Side-chain replacements in a nanobody against the PhiH1 repressor-like protein

A phenylalanine follows a pair of aspartates in a helix of the PhiH1 repressor-like protein from Halobacteria, placing an aromatic ring in an acid-rich stretch. This protein was the target, and the binder was a nanobody.

Target sequence: MKPVDDQILELMRDEGNLTPRAVDDFGVAVSDYAGDRFSVLRRYGLVERISRGLYRLTDDGRAYLDEELDAAELEPVE

Starting nanobody: QVQLVETGGGLVQPGGSLRLSCTASGFTFDDYPMTWYRQAPGKQRELVAVIGYRGGRTNYTDSVRGRFTISRDNTKNMVYLQMNSLKPEDTAVYYCNVIGNDSWGQGTQVTVSS

Computed backbone of the complex, before any changes:
């Protein structure tokens, strides 16, 4: 987990479903890097892809932001 | 099916103001950020502004920051762009869109001419 991952998750909680381009448009991370981070966040089950390039925050992602989950306790979702 | 209808464009003198409106339908408006883009002849479409689904966070391209204000009214499924201190370089067709949508409306022409 990197600091930008928290910023992306917070942006999703505050602003809705996002694409990597939308993360860039909001000024949080460049599109290619945001795409890489979405892949990581999806692997940990914190976001889910609902269509090509479009992501939504999961219940675990909300719990992570609410400090109900510790990043060290996360397991990759197969 | 997503539908986006842009209105409010026109011819205006430099330094003038316009307010663009976008009526959106065919999706759950309240769940998505909305954008304004513009495209001048012979150029690529470029971001103008983005607003989060509750209207709390916005961002703007540098050339319009401080002059344009994006807003939304979720009760009317509308997005607005207040454009002040207009310049000739703002001349373009303006489009609204929703995050993740690949289809564009007709847009609304803004022409700033002395």
């Amino acid at each position: 987990m990197k600091p930008v991952d928290d910023q992306i998750l917070e942006l999703m909680r505050d602003e809705g479903n996002l694409t990597p381009r939308a993360v860039d448009d909001f000024g949080v991370a460049v599109s290619d890097y945001a795409g890489d981070r979405f892949s990581v966040l999806r692997r940990y089950g914190l976001v889910e892809r609902i269509s090509r390039g479009l992501y939504r925050l999961t219940d675990d992602g909300r719990a992570y932001l609410d400090e109900e989950l510790d990043a060290a306790e996360l397991e990759p979702v197969e | 099916q997503v539908q986006l209808v842009e209105t409010g464009g026109g011819l205006v003198q430099p330094g003038g103001s316009l307010r663009l409106s976008c009526t959106a339908s065919g999706f759950t408006f309240d769940d998505y950020p909305m954008t304004w883009y513009r495209q001048a002849p012979g150029k690529q479409r470029e971001l103008v502004a983005v607003i989060g689904y509750r209207g709390g966070r916005t961002n703007y391209t540098d050339s319009v920051r401080g002059r344009f204000t994006i807003s939304r009214d979720n009760t009317k499924n509308m997005v607005y762009l207040q454009m002040n201190s207009l310049k000739p370089e703002d001349t373009a067709v303006y489009y609204c869109n929703v995050i993740g949508n690949d289809s564009w409306g007709q847009g609304t022409q803004v022409t700033v001419s002395s």

All structures and binding effects here were computed, and only experiments could confirm them. Residues were numbered sequentially along each chain, not by an antibody scheme. Each round altered the parent, meaning the best design so far. The starting nanobody had no reliable placement on the target, so its contacts were unknown.

Round 1 made the replacement G52L in the binder's CDR2. The variant's predicted interaction lost strength against the parent. Adding a hydrophobic side chain left the placement unresolved.

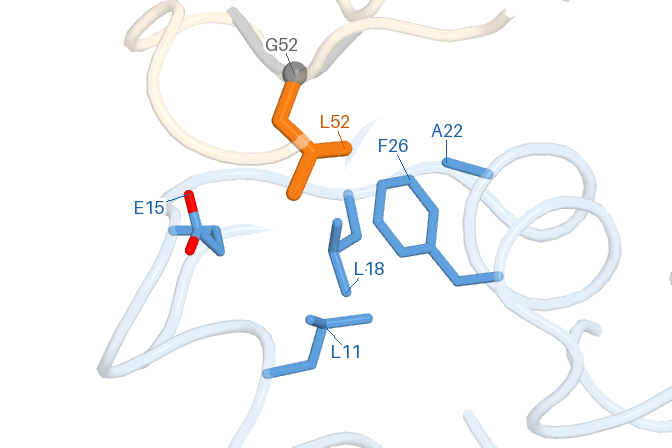
G52L near target L11, E15 and F26, with old side chains gray, new ones orange and target residues blue, as in all close-ups. Here and below, any dashes link polar atoms that lie close in one sampled model; the text follows the consensus of the predictions, so the two can differ.

Round 2 combined G52H and Y53R in CDR2. The pair appeared detrimental to predicted binding. No dependable pose emerged to explain why.

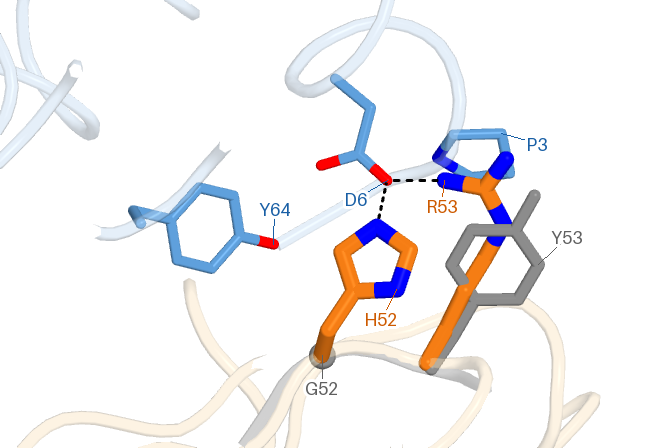
G52H and Y53R with target P3, D6 and Y64.

Round 3 gave two CDR2 glycines opposite charges, through G52E and G56R. Modelled binding was weaker, and the binder's position remained uncertain.

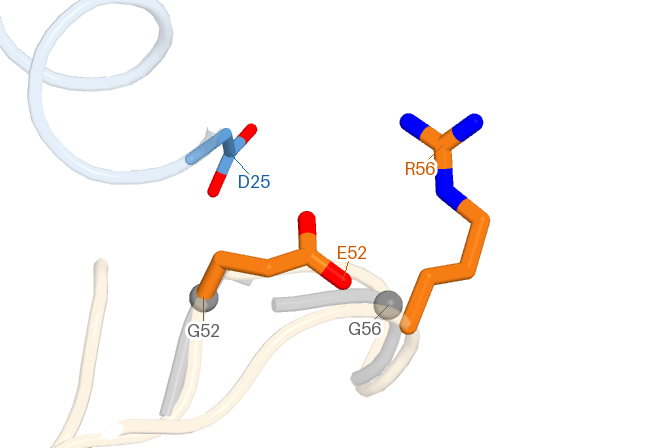
G52E and G56R with target D25.

Round 4 tried G52W alone. Its computed binding was judged worse than the parent's. The large ring brought no credible docking.

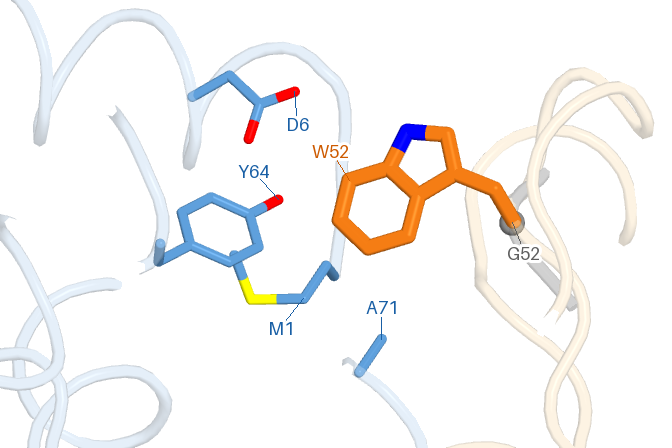
G52W with target M1, D6, Y64 and A71.

Round 5 paired Y32F, removing a CDR1 hydroxyl, with N59D, adding a negative charge to CDR2. The predicted interaction lost strength. Another acid might suit this acidic target poorly, but no trustworthy pose supported that reading.

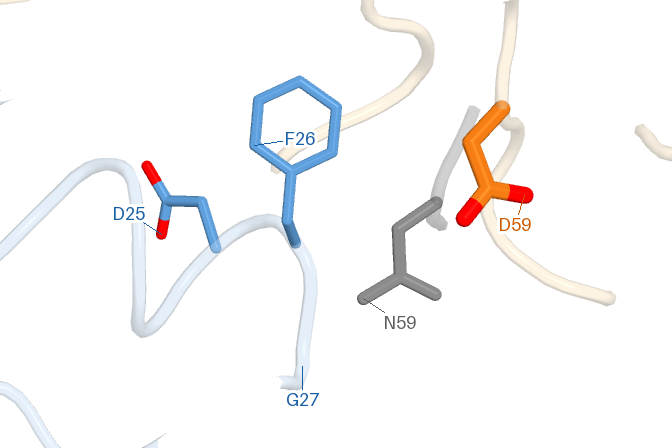
N59D with target D25, F26 and G27.

Round 6 combined I51Y and Y53R in CDR2. They appeared highly beneficial to predicted binding, and the variant became the parent. A defined pose emerged, in which binder R53 hydrogen-bonded to the backbone of target D14, lay against E15 and bonded to it through its own backbone. Arginine plausibly suited this acidic helix end. Y51 made no consistent target contact, although it may have shaped the loop, and neither replacement was tested alone.

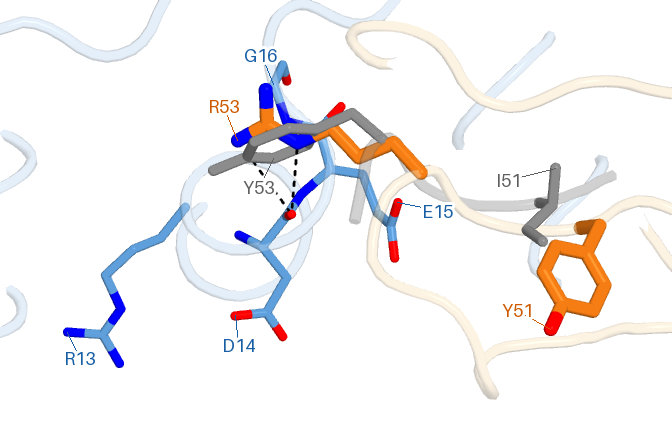
I51Y and Y53R with target R13, D14, E15 and G16.

Round 7 made G52N, where the glycine had grazed target E15 and F26. Predicted binding was far weaker. The pose became unreliable, suggesting little room for a side chain or a need for glycine's backbone flexibility.

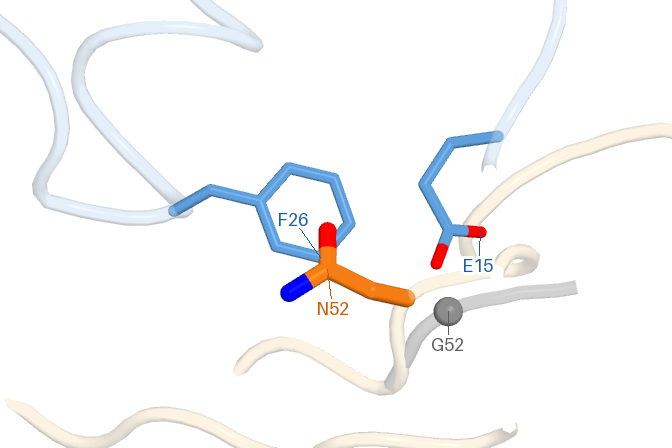
G52N with target E15 and F26.

Round 8 joined G52I to R57Y in CDR2. Binder R57 had formed salt bridges with target D14 and E15 and rested against L11 and F26. Computed binding was judged far worse. No clear pose remained, and either crowding at position 52 or the lost charge could have been responsible.

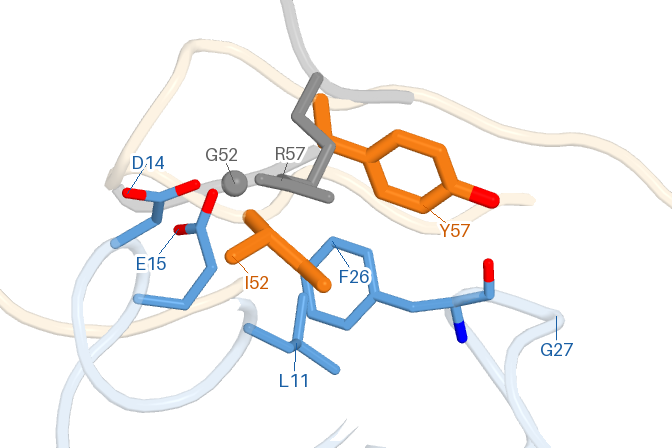
G52I and R57Y with target L11, D14, E15 and F26.

Round 9 combined R57K with V50L, at a CDR2 valine that had pressed against target D25 and F26. The modelled interaction lost much of its strength. L50 kept the valine's partners, but K57 touched only F26, and the salt bridges were gone. Positive charge alone seemed insufficient, perhaps because lysine lacks arginine's reach and broad hydrogen-bonding head, though the larger leucine may also have contributed.

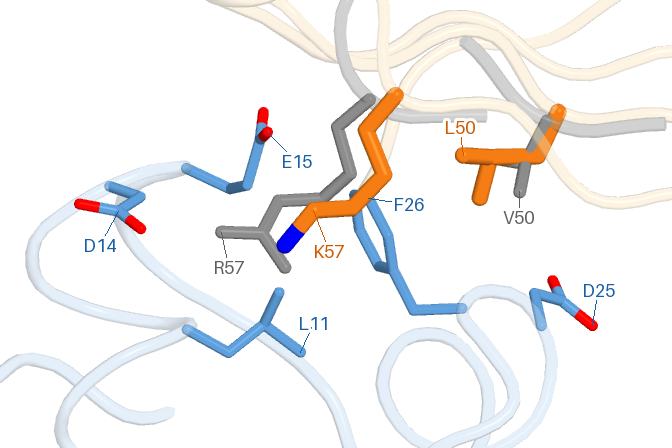
V50L and R57K with target L11, D14, E15, D25 and F26.

Round 10 made T35N in CDR1 and R54K in CDR2. Binder T35 had brushed target D25, while R54 had lain against D14 and hydrogen-bonded to its backbone. The pair appeared strongly detrimental to predicted binding. The placement became uncertain, leaving the cause unclear.

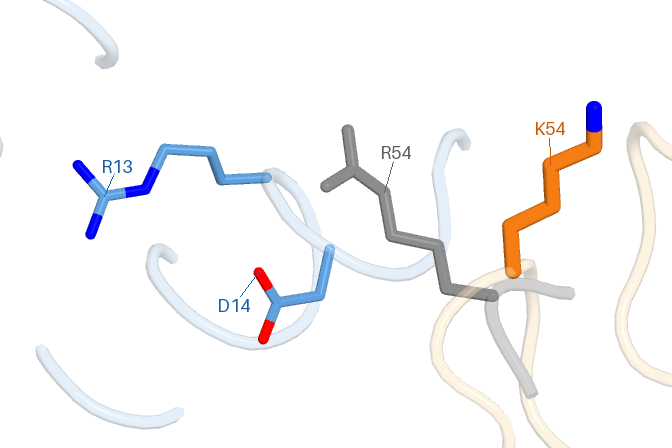
R54K with target R13 and D14.

Round 11 applied R53T and R57K to two arginines that engaged target D14 and E15. Binding was predicted to be far weaker. The variant had no settled pose, plausibly because the shorter side chains could not reproduce the arginines' bonds.

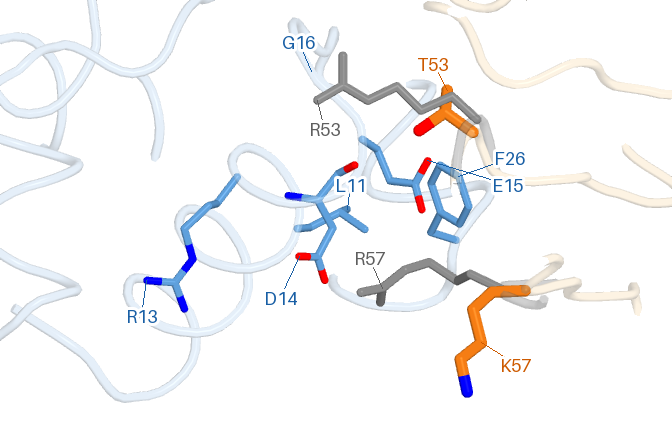
R53T and R57K with target R13, D14, E15 and F26.

Round 12 altered the same arginines through R53Q and R57L. Modelled binding was judged far worse. Docking was again doubtful, consistent with a need for charged hydrogen-bond donors opposite the target's acids.

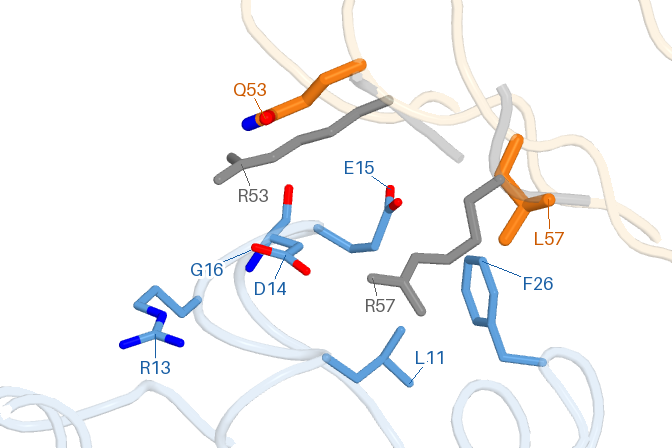
R53Q and R57L with target L11, D14, E15 and F26.

Round 13 placed G52Y at the glycine bordering target E15 and F26. The predicted interaction lost a great deal of strength. As with asparagine, the pose dissolved, which pointed to the presence of a side chain more than to its chemistry.

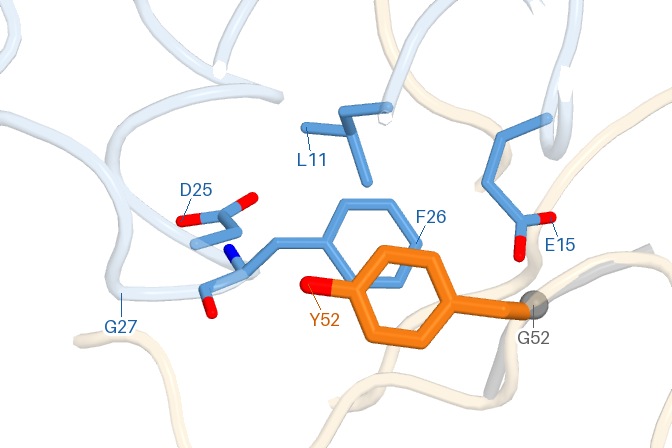
G52Y with target L11, E15, D25 and F26.

Round 14 changed CDR1 through D31Y and P33A. Binder D31 had skimmed target E15, and P33 had sat against F26. The replacements appeared very detrimental to computed binding. No firm pose survived, and losing proline's rigidity and ring contact was one possible cause.

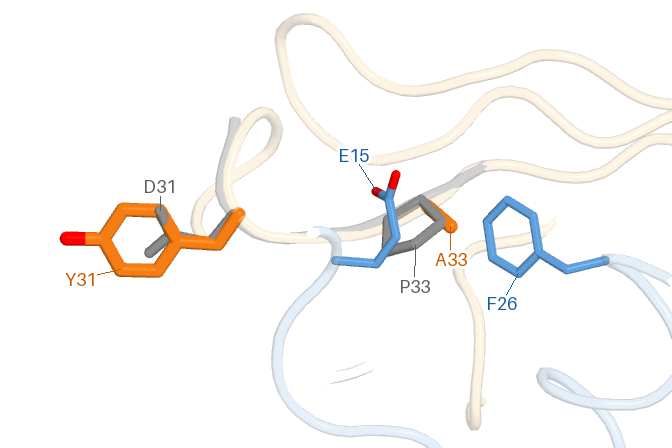
D31Y and P33A with target E15 and F26.

Round 15 combined R54G, at the arginine bonded to the backbone of target D14, with I99V, at a CDR3 residue touching target A22. Predicted binding was stronger, and this variant became the parent. G54 only brushed E15, but binder R53 gained a hydrogen bond to the backbone of target R13, and V99 nestled against L18, T19 and A22. The smaller residues may have allowed a closer fit. Their contributions could not be separated, but R54 was evidently dispensable in this combination.

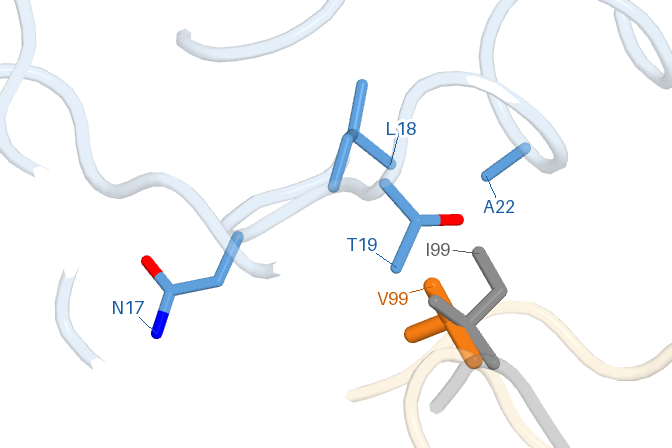
I99V with target N17, L18, T19 and A22.

Round 16 made G100I in CDR3, where the glycine had lightly touched target T19. Computed binding was judged better, and the replacement was carried forward. I100 itself only grazed target L54. However, binder V99 exchanged L18 and A22 for L54, and framework Y37 came against target D25. The benefit therefore probably arose from a shift in how the binder sat.

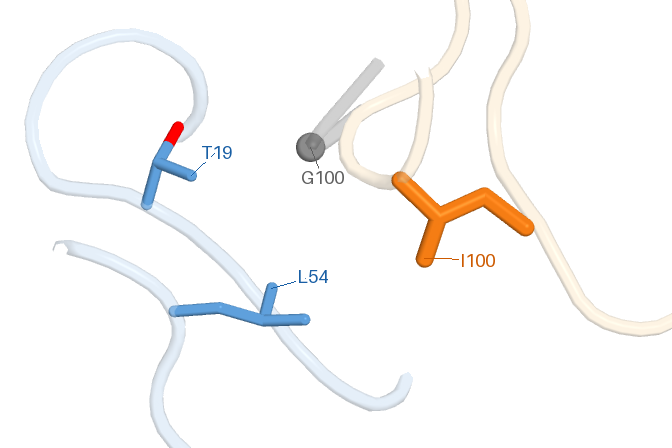
G100I with target T19 and L54.

Round 17 paired T35P with G52L, at residues that had been in slight contact with target D25 and with E15 and F26, respectively. The predicted interaction lost considerable strength. The pose was no longer dependable, perhaps because proline disturbed the backbone or leucine crowded position 52.

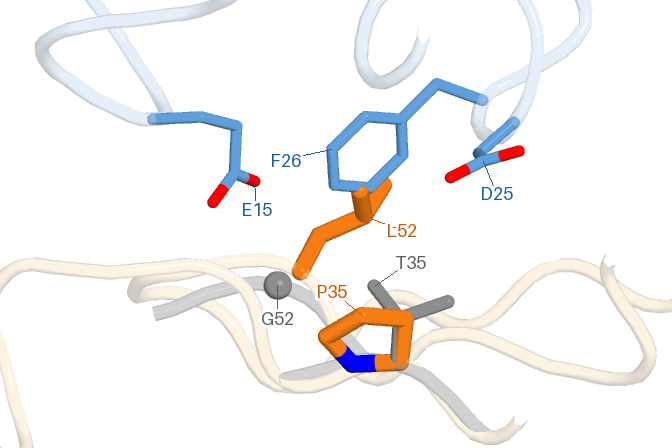
T35P and G52L with target E15, D25 and F26.

Round 18 made P33F and R53S, replacing the proline against target F26 and the arginine bonded to the R13 and D14 backbone. They appeared strongly detrimental to modelled binding. F33 reached L18 and A22 as well as F26, but S53 bonded only to E15. Binder Y37 lost its packing against D25, and V99 left T19. The added aromatic contact apparently did not offset these losses, and the ring may itself have displaced the binder.

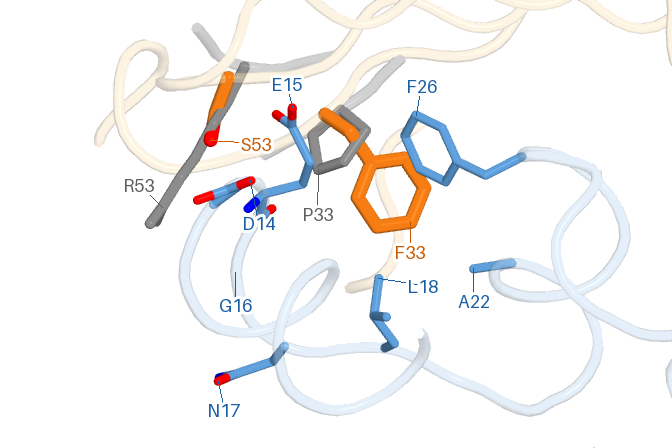
P33F and R53S with target D14, E15, L18, A22 and F26.

Round 19 introduced G52Y and R53Y at the glycine and arginine adjoining target E15. Predicted binding was far weaker. The variant had no convincing pose, echoing the earlier result for G52Y alone.

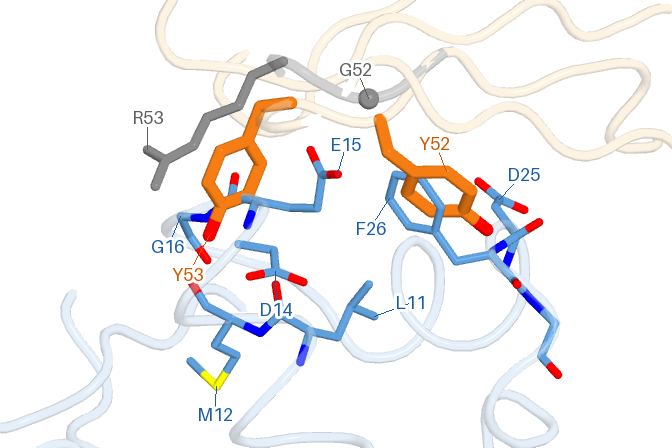
G52Y and R53Y with target D14, E15, D25 and F26.

The best design overall came from round 16 and carried I51Y, Y53R, R54G, I99V and G100I. Its predicted binding was far better than the starting nanobody's, and its interface was modelled with confidence.

Final nanobody: QVQLVETGGGLVQPGGSLRLSCTASGFTFDDYPMTWYRQAPGKQRELVAVYGRGGGRTNYTDSVRGRFTISRDNTKNMVYLQMNSLKPEDTAVYYCNVVINDSWGQGTQVTVSS

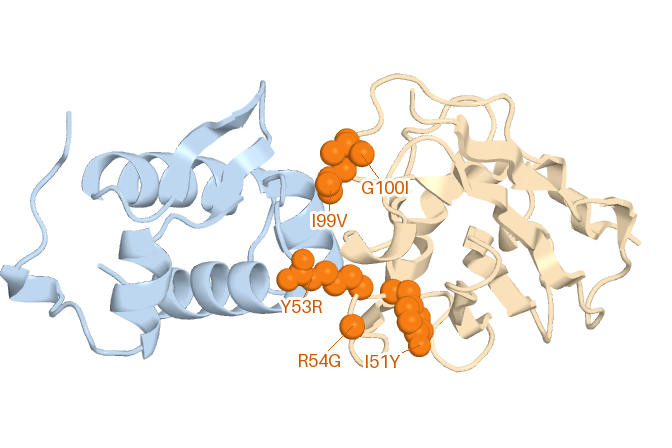
The final complex, with the target pale blue, the binder pale orange and side chains that differ from the start as orange spheres.

The predictions favored arginine at binder positions 53 and 57. R53 donated hydrogen bonds to the backbone of target R13 and D14, while R57 paired with D14 and E15 and packed on L11 and F26. Target F26 was also met by compact nonpolar residues, binder P33 and V50, and by N59. Target D25 took a hydrogen bond from binder Y37 and a backbone bond from N59, with L47 and V50 packed alongside. At the CDR3 edge, the preferred design had valine at 99 against target T19 and L54, with isoleucine beside it at 100.

The predictions most clearly disfavored any tested side chain in place of binder G52. Variants that replaced R53, R57 or P33 also fared much worse, even with lysine at 57, although each carried a second change. Overall, the models favored two arginines facing the target's acidic helix end, a glycine kept at 52, and small, close-fitting side chains around the target's phenylalanine.